The target is a putative SPP1-family phage head-tail adaptor from Bacillota.

Target sequence: MDIAGLNVRITIQKNETQVDKYGNHTSTWTDYFTCWATCSNQTGTEDEEAEQTVEDDRMDFTVRYSSETAAVVSTKYRILLNDRIYNIDHVDDMGFKRHSLKFHAALVRR

Starting nanobody, numbered sequentially along the chain: QVQLVESGGGLVQAGGSLRLSCAASGLTGPILIDGWFRQAPGKEREFVAAISIVGRTNYADSVKGRFTISRDNSKNTQYLQMNSLKPEDTAVYYCAAYVEDPDDEFDLIEYWGQGTQVTVSS

Predicted structure:
């Protein structure tokens, strides 16, 4: 097994619905799985002539396929890297190649 | 022993439809990815379609809009619905399953079926 391409530690969080003591349904983000990822911020160039203030808005995270990462769907999961939160726009299975997943993600501004 | 068994292949006229099935038995863990590949005479095996454990699908460009992959988790069976078949779809179709290796978390185990012939006559 060669994992030499993985270079950052990410935590995948899951949105879970809970019922509080008053019967209200609330959604919370909880840590689901922490793993190594390869990061790429190739954004598809819509702002390469724009100001540098949005330089890391887009991030691709490539992770190994496992039972944990295979369960990730963009509507219920997000990525935490250091203090940054990324919403997952799209999960790319890489067409069976290299047994990896790519999460196309966008930085949450706040 | 893990076994994948394809069924549903055969001869069909251009424009027709076939549904392939692939049933898995002997699994030691969940199938993370189900897929179909095909190999025509004199060509390399090529990717056709895949579906993940959560239902994400991926298709080769040559079959998008005509083929649909699905899975029934309760039966460990995946299906490939092939519509609007063309003579160039003639090939041996192989199902594949990728299962997490319980003894080596860094690997997926690949299992392959024996293949089923699909022939589309013009």
């Amino acid at each position: 097994m060669d994992i030499a391409g993985l270079n950052v530690r990410i935590t995948i969080q899951k949105n879970e619905t809970q019922v509080d003591k008053y019967g209200n349904h609330t959604s919370t983000w909880t840590d689901y799985f922490t793993c190594w990822a390869t990061c790429s911020n190739q954004t598809g160039t819509e702002d390469e002539e724009a100001e540098q203030t949005v330089e890391d808005d887009r991030m691709d995270f490539t992770v190994r396929y496992s039972s944990e990462t295979a369960a990730v769907v963009s509507t219920k999961y997000r990525i935490l890297l250091n203090d940054r939160i990324y919403n997952i726009d799209h999960v790319d299975d890489m067409g069976f190649k290299r047994h990896s997943l790519k999460f196309h993600a966008a930085l949450v501004r706040r | 022993q893990v076994q994948l068994v394809e069924s549903g292949g055969g001869l069909v006229q251009a424009g027709g439809s076939l549904r392939l099935s692939c049933a898995a038995s002997g699994l030691t863990g969940p199938i993370l990815i189900d897929g179909w590949f095909r190999q025509a005479p004199g060509k390399e095996r090529e990717f056709v379609a895949a579906i993940s454990i959560v239902g994400r699908t991926n298709y080769a460009d040559s079959v998008k809009g005509r083929f649909t992959i699905s899975r029934d988790n309760s039966k460990n069976t995946q299906y490939l619905q092939m519509n609007s078949l063309k003579p160039e779809d003639t090939a041996v179709y192989y199902c594949a399953a990728y299962v997490e290796d319980p003894d080596d978390e860094f690997d997926l185990i690949e299992y392959w079926g024996q293949g089923t012939q699909v022939t589309v006559s013009s």

All structures and binding effects described here are computed, and none has been measured in a laboratory.

The first variant makes D103E and D104Y in the binder's CDR3, and the prediction is essentially unchanged. Neither the longer acid nor the new aromatic ring keeps a contact with the target. The starting design, which has no reliable binding pose itself, stays as the reference, meaning the best design so far.

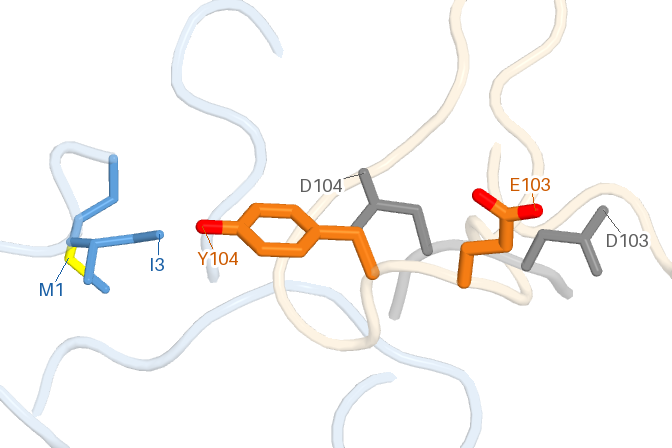
Binder edits D103E and D104Y with target M1 and I3, showing old side chains in gray, new ones in orange and target residues in blue. In every panel, a dashed line is a polar contact in that particular model; the text goes by what most predictions agree on, which may be fewer bonds.

S52D in CDR2 with Y98P in CDR3 is disfavored by the calculation. One edit adds a charge and the other restricts the backbone, but neither design docks convincingly, so contacts cannot explain the difference.

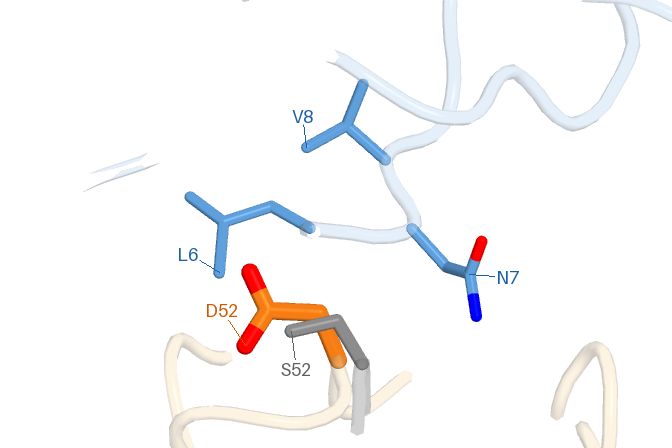
S52D with target L6, N7 and V8, the old binder overlaid on the new pose.

Pairing S52A with the CDR3 edit E110Y comes out behind in the prediction. The binder loses a small hydroxyl and trades an acid for a ring, and its placement remains uncertain.

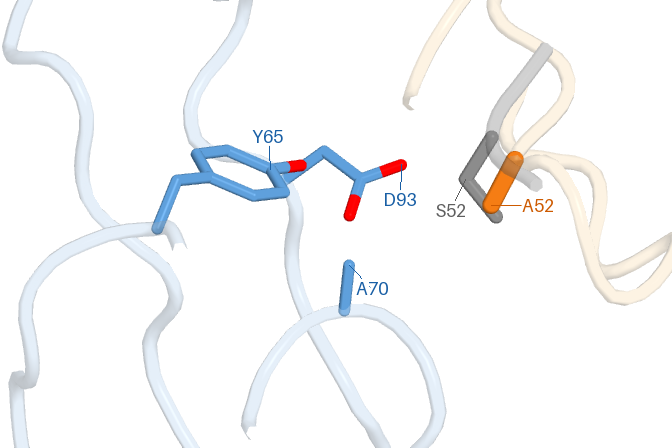
S52A with target Y65, A70 and D93.

With G35S in CDR1 and N58T in CDR2, the modelled interaction gets weaker. Both edits introduce small hydroxyl side chains, but there is no dependable pose from which to read a cause.

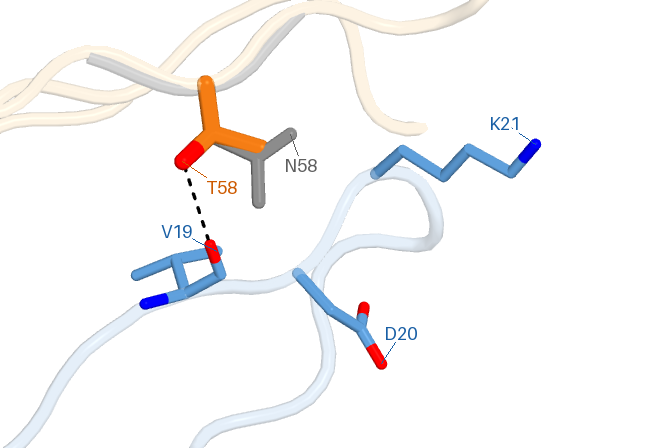
N58T with target V19, D20 and K21, the old binder overlaid on the new pose.

A variant carrying R56M in CDR2 and F106E in CDR3 is predicted to bind more weakly. It removes a positive charge and turns an aromatic residue into an acid. The binding site is still unresolved, so the reason is too.

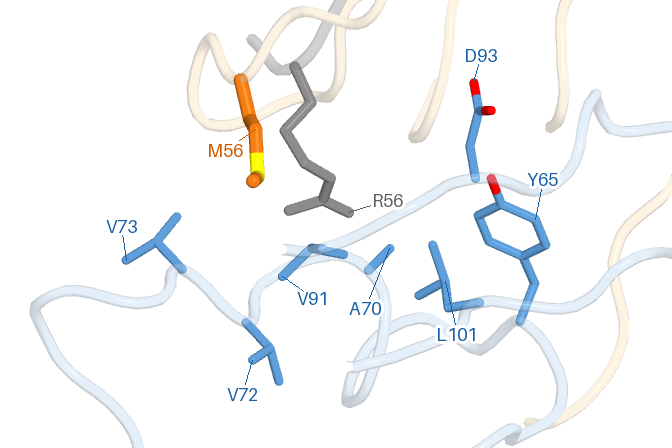
R56M with target residues including V72, V91 and D93.

L32F in CDR1, together with E100K and L108I in CDR3, is disfavored. This reshapes two hydrophobic side chains and reverses a charge without producing a credible pose. The starting design is still the reference.

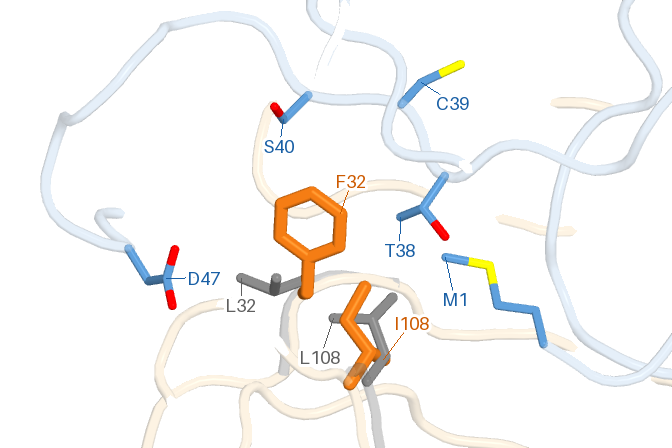
L32F and L108I with target M1, T38, C39, S40 and D47, the old binder overlaid on the new pose.

Y98F with E100D comes out ahead in the prediction and becomes the reference. A defined pose now appears, with binder D100 lying against target S66 and S67, where a loop runs into a helix. It hydrogen-bonds to both the backbone and side chain of S67. A carboxylate suits these donors, although target E68 puts a like charge nearby. Binder F98 has no consistent contact, but since the edits arrive together, the gain cannot be assigned to D100 alone.

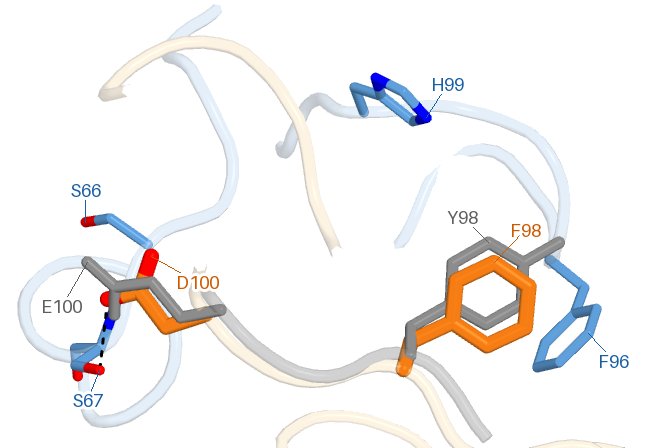
Y98F and E100D with target S66, S67, F96 and H99.

Combining G29F in CDR1 with D100E and F106Y weakens the modelled interaction. In the reference, binder G29 has no lasting contact, D100 bonds to target S67, and binder F106 rests on target R64. The variant can no longer be placed reliably, and any of its edits could be responsible.

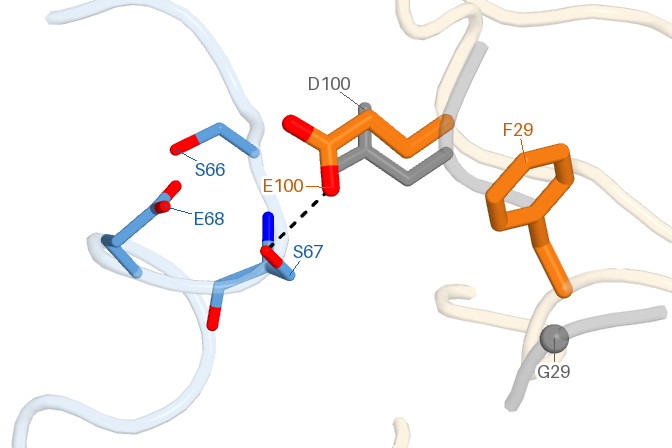
D100E and G29F with target S66, S67 and E68.

V54I in CDR2 plus D107M in CDR3 is strongly disfavored by the calculation. Before the edits, binder V54 sits against target A71 and V73, while binder D107 hydrogen-bonds to target H99. Afterward the pose is uncertain. Isoleucine may crowd that small hydrophobic patch, and methionine is a poor replacement for a carboxylate as a hydrogen-bond partner.

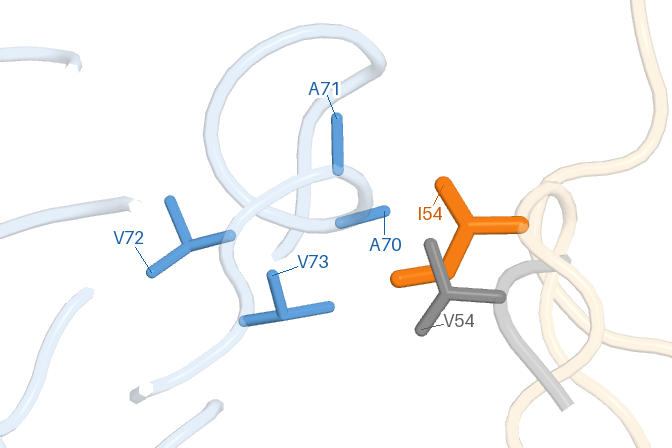
V54I with target A70, A71, V72 and V73.

With F98Y and D100Y, the nanobody is predicted to bind much more weakly. Position 98, which has no stable contact in the reference, regains its hydroxyl, and a bulky ring replaces the acid that bonds to target S67. Losing that polar anchor may be why no clear pose remains.

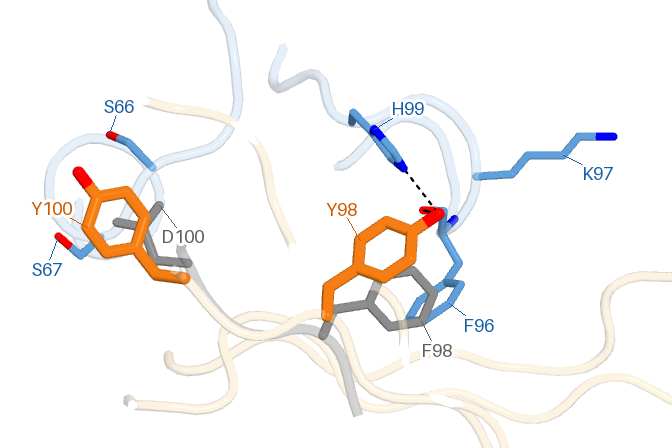
F98Y and D100Y with target S66, S67, F96, K97 and H99.

The CDR1 edits I33L and D34Y, made with F98L, come out far ahead in the prediction, and all three carry forward in the new reference. Where the binder's F98 had no regular partner, L98 nestles against target Y65, G95, F96 and H99. Binder L33 keeps isoleucine's contacts with target Y65 and F96 and adds G95, while binder Y34 just grazes F96, which the aspartate did not engage.

Leucine plausibly fits well among these target rings, where glycine leaves room for a close approach, though no edit is tested alone. The gain comes even though binder D100 stops packing against target S66 and binder D107 loses its bond to target H99.

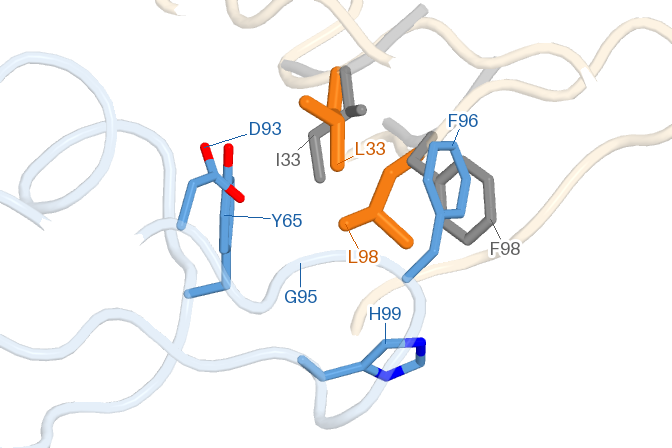
I33L and F98L with target Y65, D93, G95, F96 and H99.

G35W with E110M makes the modelled interaction much weaker. In the reference, binder G35 lies at the edge of target F96, and binder E110 leans on target H99 and hydrogen-bonds to it. The variant has no trustworthy pose, perhaps because tryptophan cannot fit in a glycine's space, or because methionine gives up the polar link.

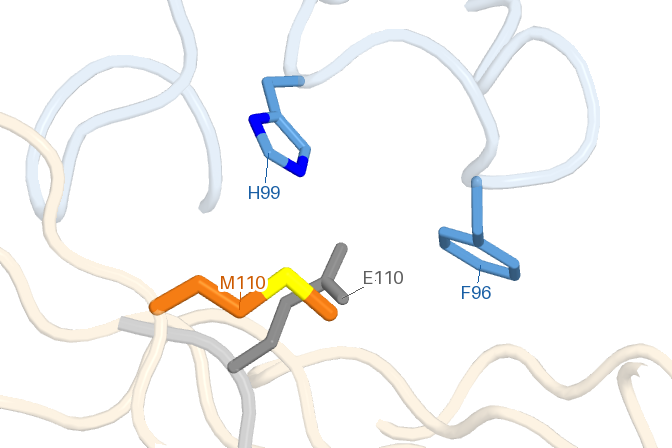
E110M with target F96 and H99.

The combination of L32F, F106W and L108A falls far behind in the prediction. Binder F32 keeps leucine's contacts with target Y65, S66 and S67 and also reaches A70. Binder W106 exchanges a glancing contact with target R64 for packing against target C35, and binder D107 gains a salt bridge to R64.

However, the short A108 loses target Y65 and only brushes H99. Binder L33 also loses its packing against Y65, and binder L98 loses target G95. This suggests that new contacts at the rim do not make up for a loosened hydrophobic center.

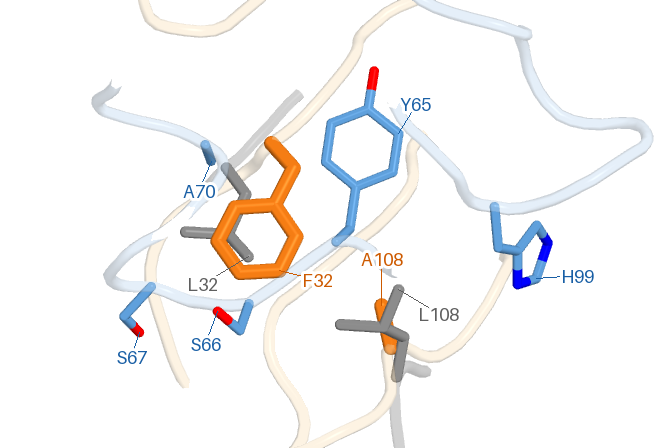
L32F and L108A with target Y65, S66, S67, A70 and H99.

A variant with L33T, the CDR2 edit A50V and L98I is heavily disfavored by the calculation. All three original residues contact target F96, and the leucines also cover target Y65 and G95. Each replacement branches next to the backbone, and threonine adds polarity. A poorer fit around the aromatic patch could explain why the pose becomes unreliable.

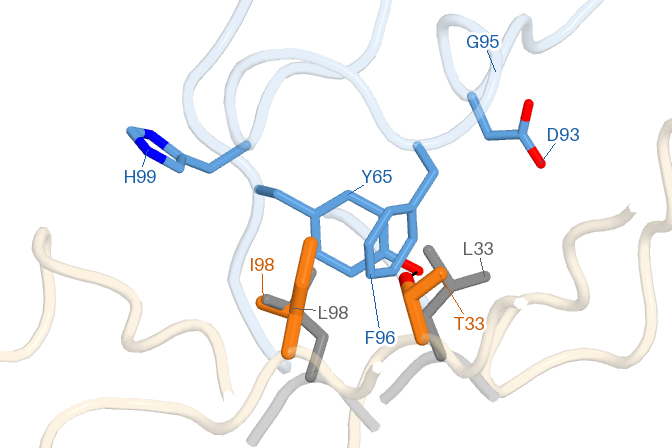
L33T and L98I with target Y65, D93, G95, F96 and H99.

I53Y and V54L in CDR2 give a design predicted to bind far more weakly. In the reference, binder I53 meets target A70, and binder V54 meets target A71 and V73. The variant does not settle into a clear pose. Both variants that enlarge position 54 fare badly, which hints at limited room, but each has another edit too.

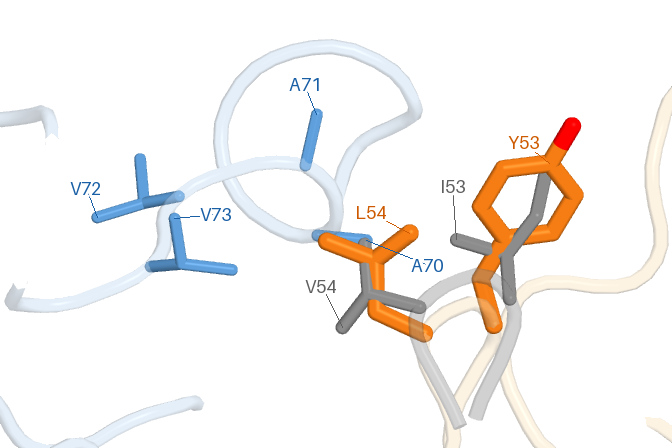
I53Y and V54L with target A70, A71, V72 and V73.

R56K with E110T comes out about level in the prediction, so the reference stays. Binder R56 lies against target V91 and forms a salt bridge with target D93, whereas lysine only skims V72 and V91. Binder I53 and V54 also lose target A70 and V73, respectively.

Gains elsewhere may offset this. Binder T110 retains the hydrogen bond to target H99 and shifts its packing to F96. Binder D100 forms a salt bridge with target R64, while binder L108 contacts R64 and bonds to H99 through its own backbone.

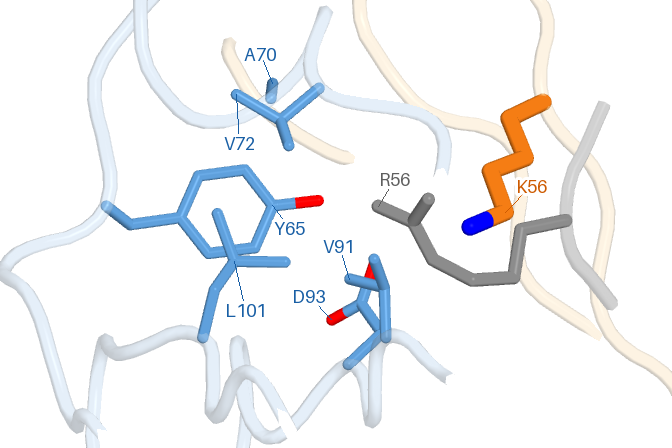
R56K with target residues including V72, V91 and D93.

D100E with D104N is favored by the calculation and becomes the reference. Binder D100 already hydrogen-bonds to target S67, and the longer E100 adds packing and a bond to that residue's backbone, despite approaching the negative target E68. Binder position 104 has no persistent contact either way. Extra reach is a plausible explanation, though removing the charge at 104 may also matter. Glutamate occupies position 100 in the start and in an earlier disfavored variant, so its value seems to depend on the surrounding sequence.

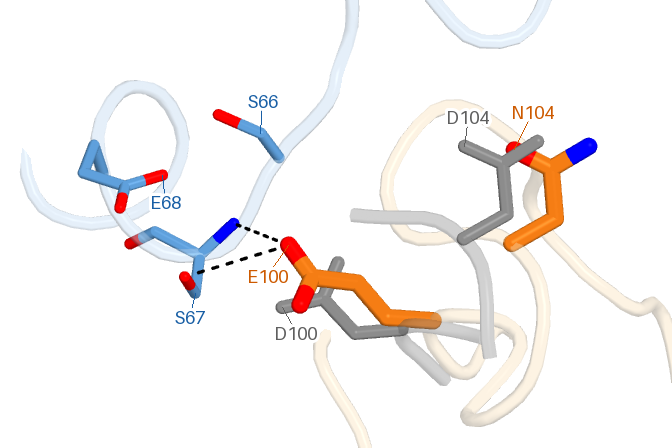
D100E and D104N with target S66, S67 and E68.

With A50L, S52Y and R56M, the modelled interaction gets far weaker. In the reference, binder A50 abuts target F96, and binder S52 lightly touches target Y65 and D93, so larger residues may crowd both spots. Methionine also cannot reproduce arginine's salt bridge to D93 or its hydrogen bond to the target V72 backbone. The variant offers no reliable pose to separate these possibilities.

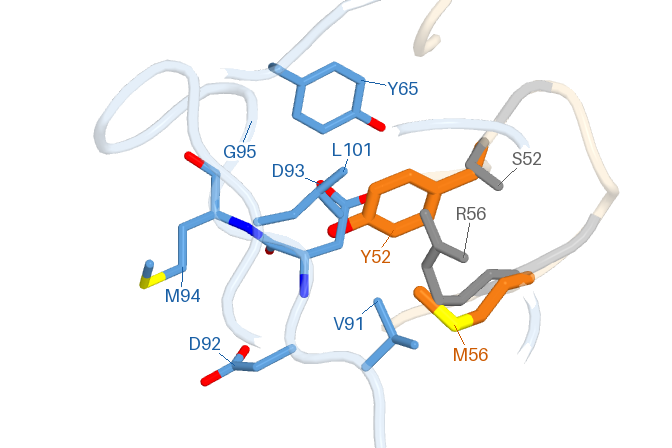
R56M and S52Y with target residues including Y65, V91 and D93, the variant overlaid on the earlier design's pose.

L33I, E100Y and E110D together come out far behind in the prediction. The pose shifts, and none of the new side chains holds a target contact. Gone are binder L33's packing around target Y65 and F96, binder E100's bonds to target S67, and binder E110's bond to target H99. The binder's unedited L32 also leaves target S66 and S67.

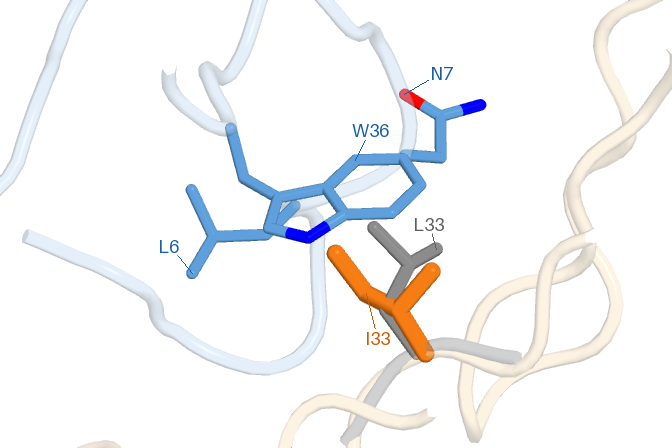
L33I with target L6, N7 and W36, the old binder overlaid on the new pose.

The best design overall is the reference produced by D100E and D104N. It differs from the start by I33L, D34Y, Y98L and D104N, with position 100 back at glutamate. It is predicted to bind far more tightly than the start, through a confidently modelled interface.

Final sequence: QVQLVESGGGLVQAGGSLRLSCAASGLTGPILLYGWFRQAPGKEREFVAAISIVGRTNYADSVKGRFTISRDNSKNTQYLQMNSLKPEDTAVYYCAALVEDPDNEFDLIEYWGQGTQVTVSS

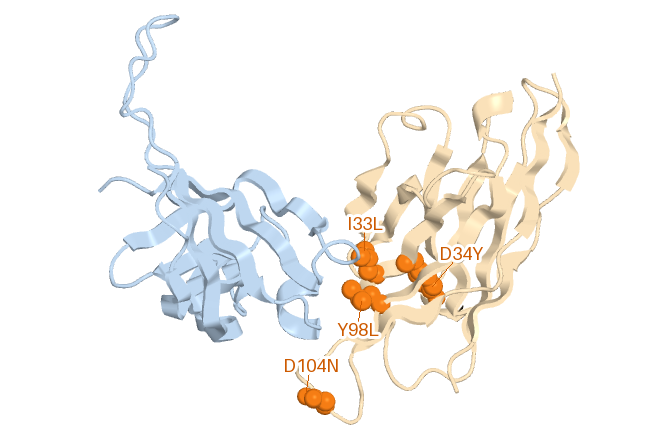
The whole final complex, with the target in pale blue, the binder in pale orange and side chains that differ from the start as orange spheres.

The predictions favor a binder that covers the target's Y65, G95, F96 and H99 with medium-sized aliphatic side chains. Leucines at binder positions 33, 98 and 108 do this, with L32 extending the cover to target S66 and S67. Binder A50, A96 and framework F37 complete the packing around target F96. Toward the edges, binder I53 and V54 suit the small hydrophobic target residues A70, A71 and V73, and binder F106 rests against target R64.

Around that center, the favored polar groups are an acid at binder 100 for target S67, a hydrogen-bonding side chain at binder 110 for target H99, and arginine at binder 56 for target D93 and the V72 backbone. Lysine at 56 and threonine at 110 are tolerated as a pair.

The calculations disfavor variants that add bulk at binder 32, 35, 50 or 52 to 54, shorten L108, put beta-branched residues at 33 or 98, or replace the polar anchors with methionine or tyrosine. Because every variant combines edits, these are patterns across combinations, and the effect of any single edit remains an inference.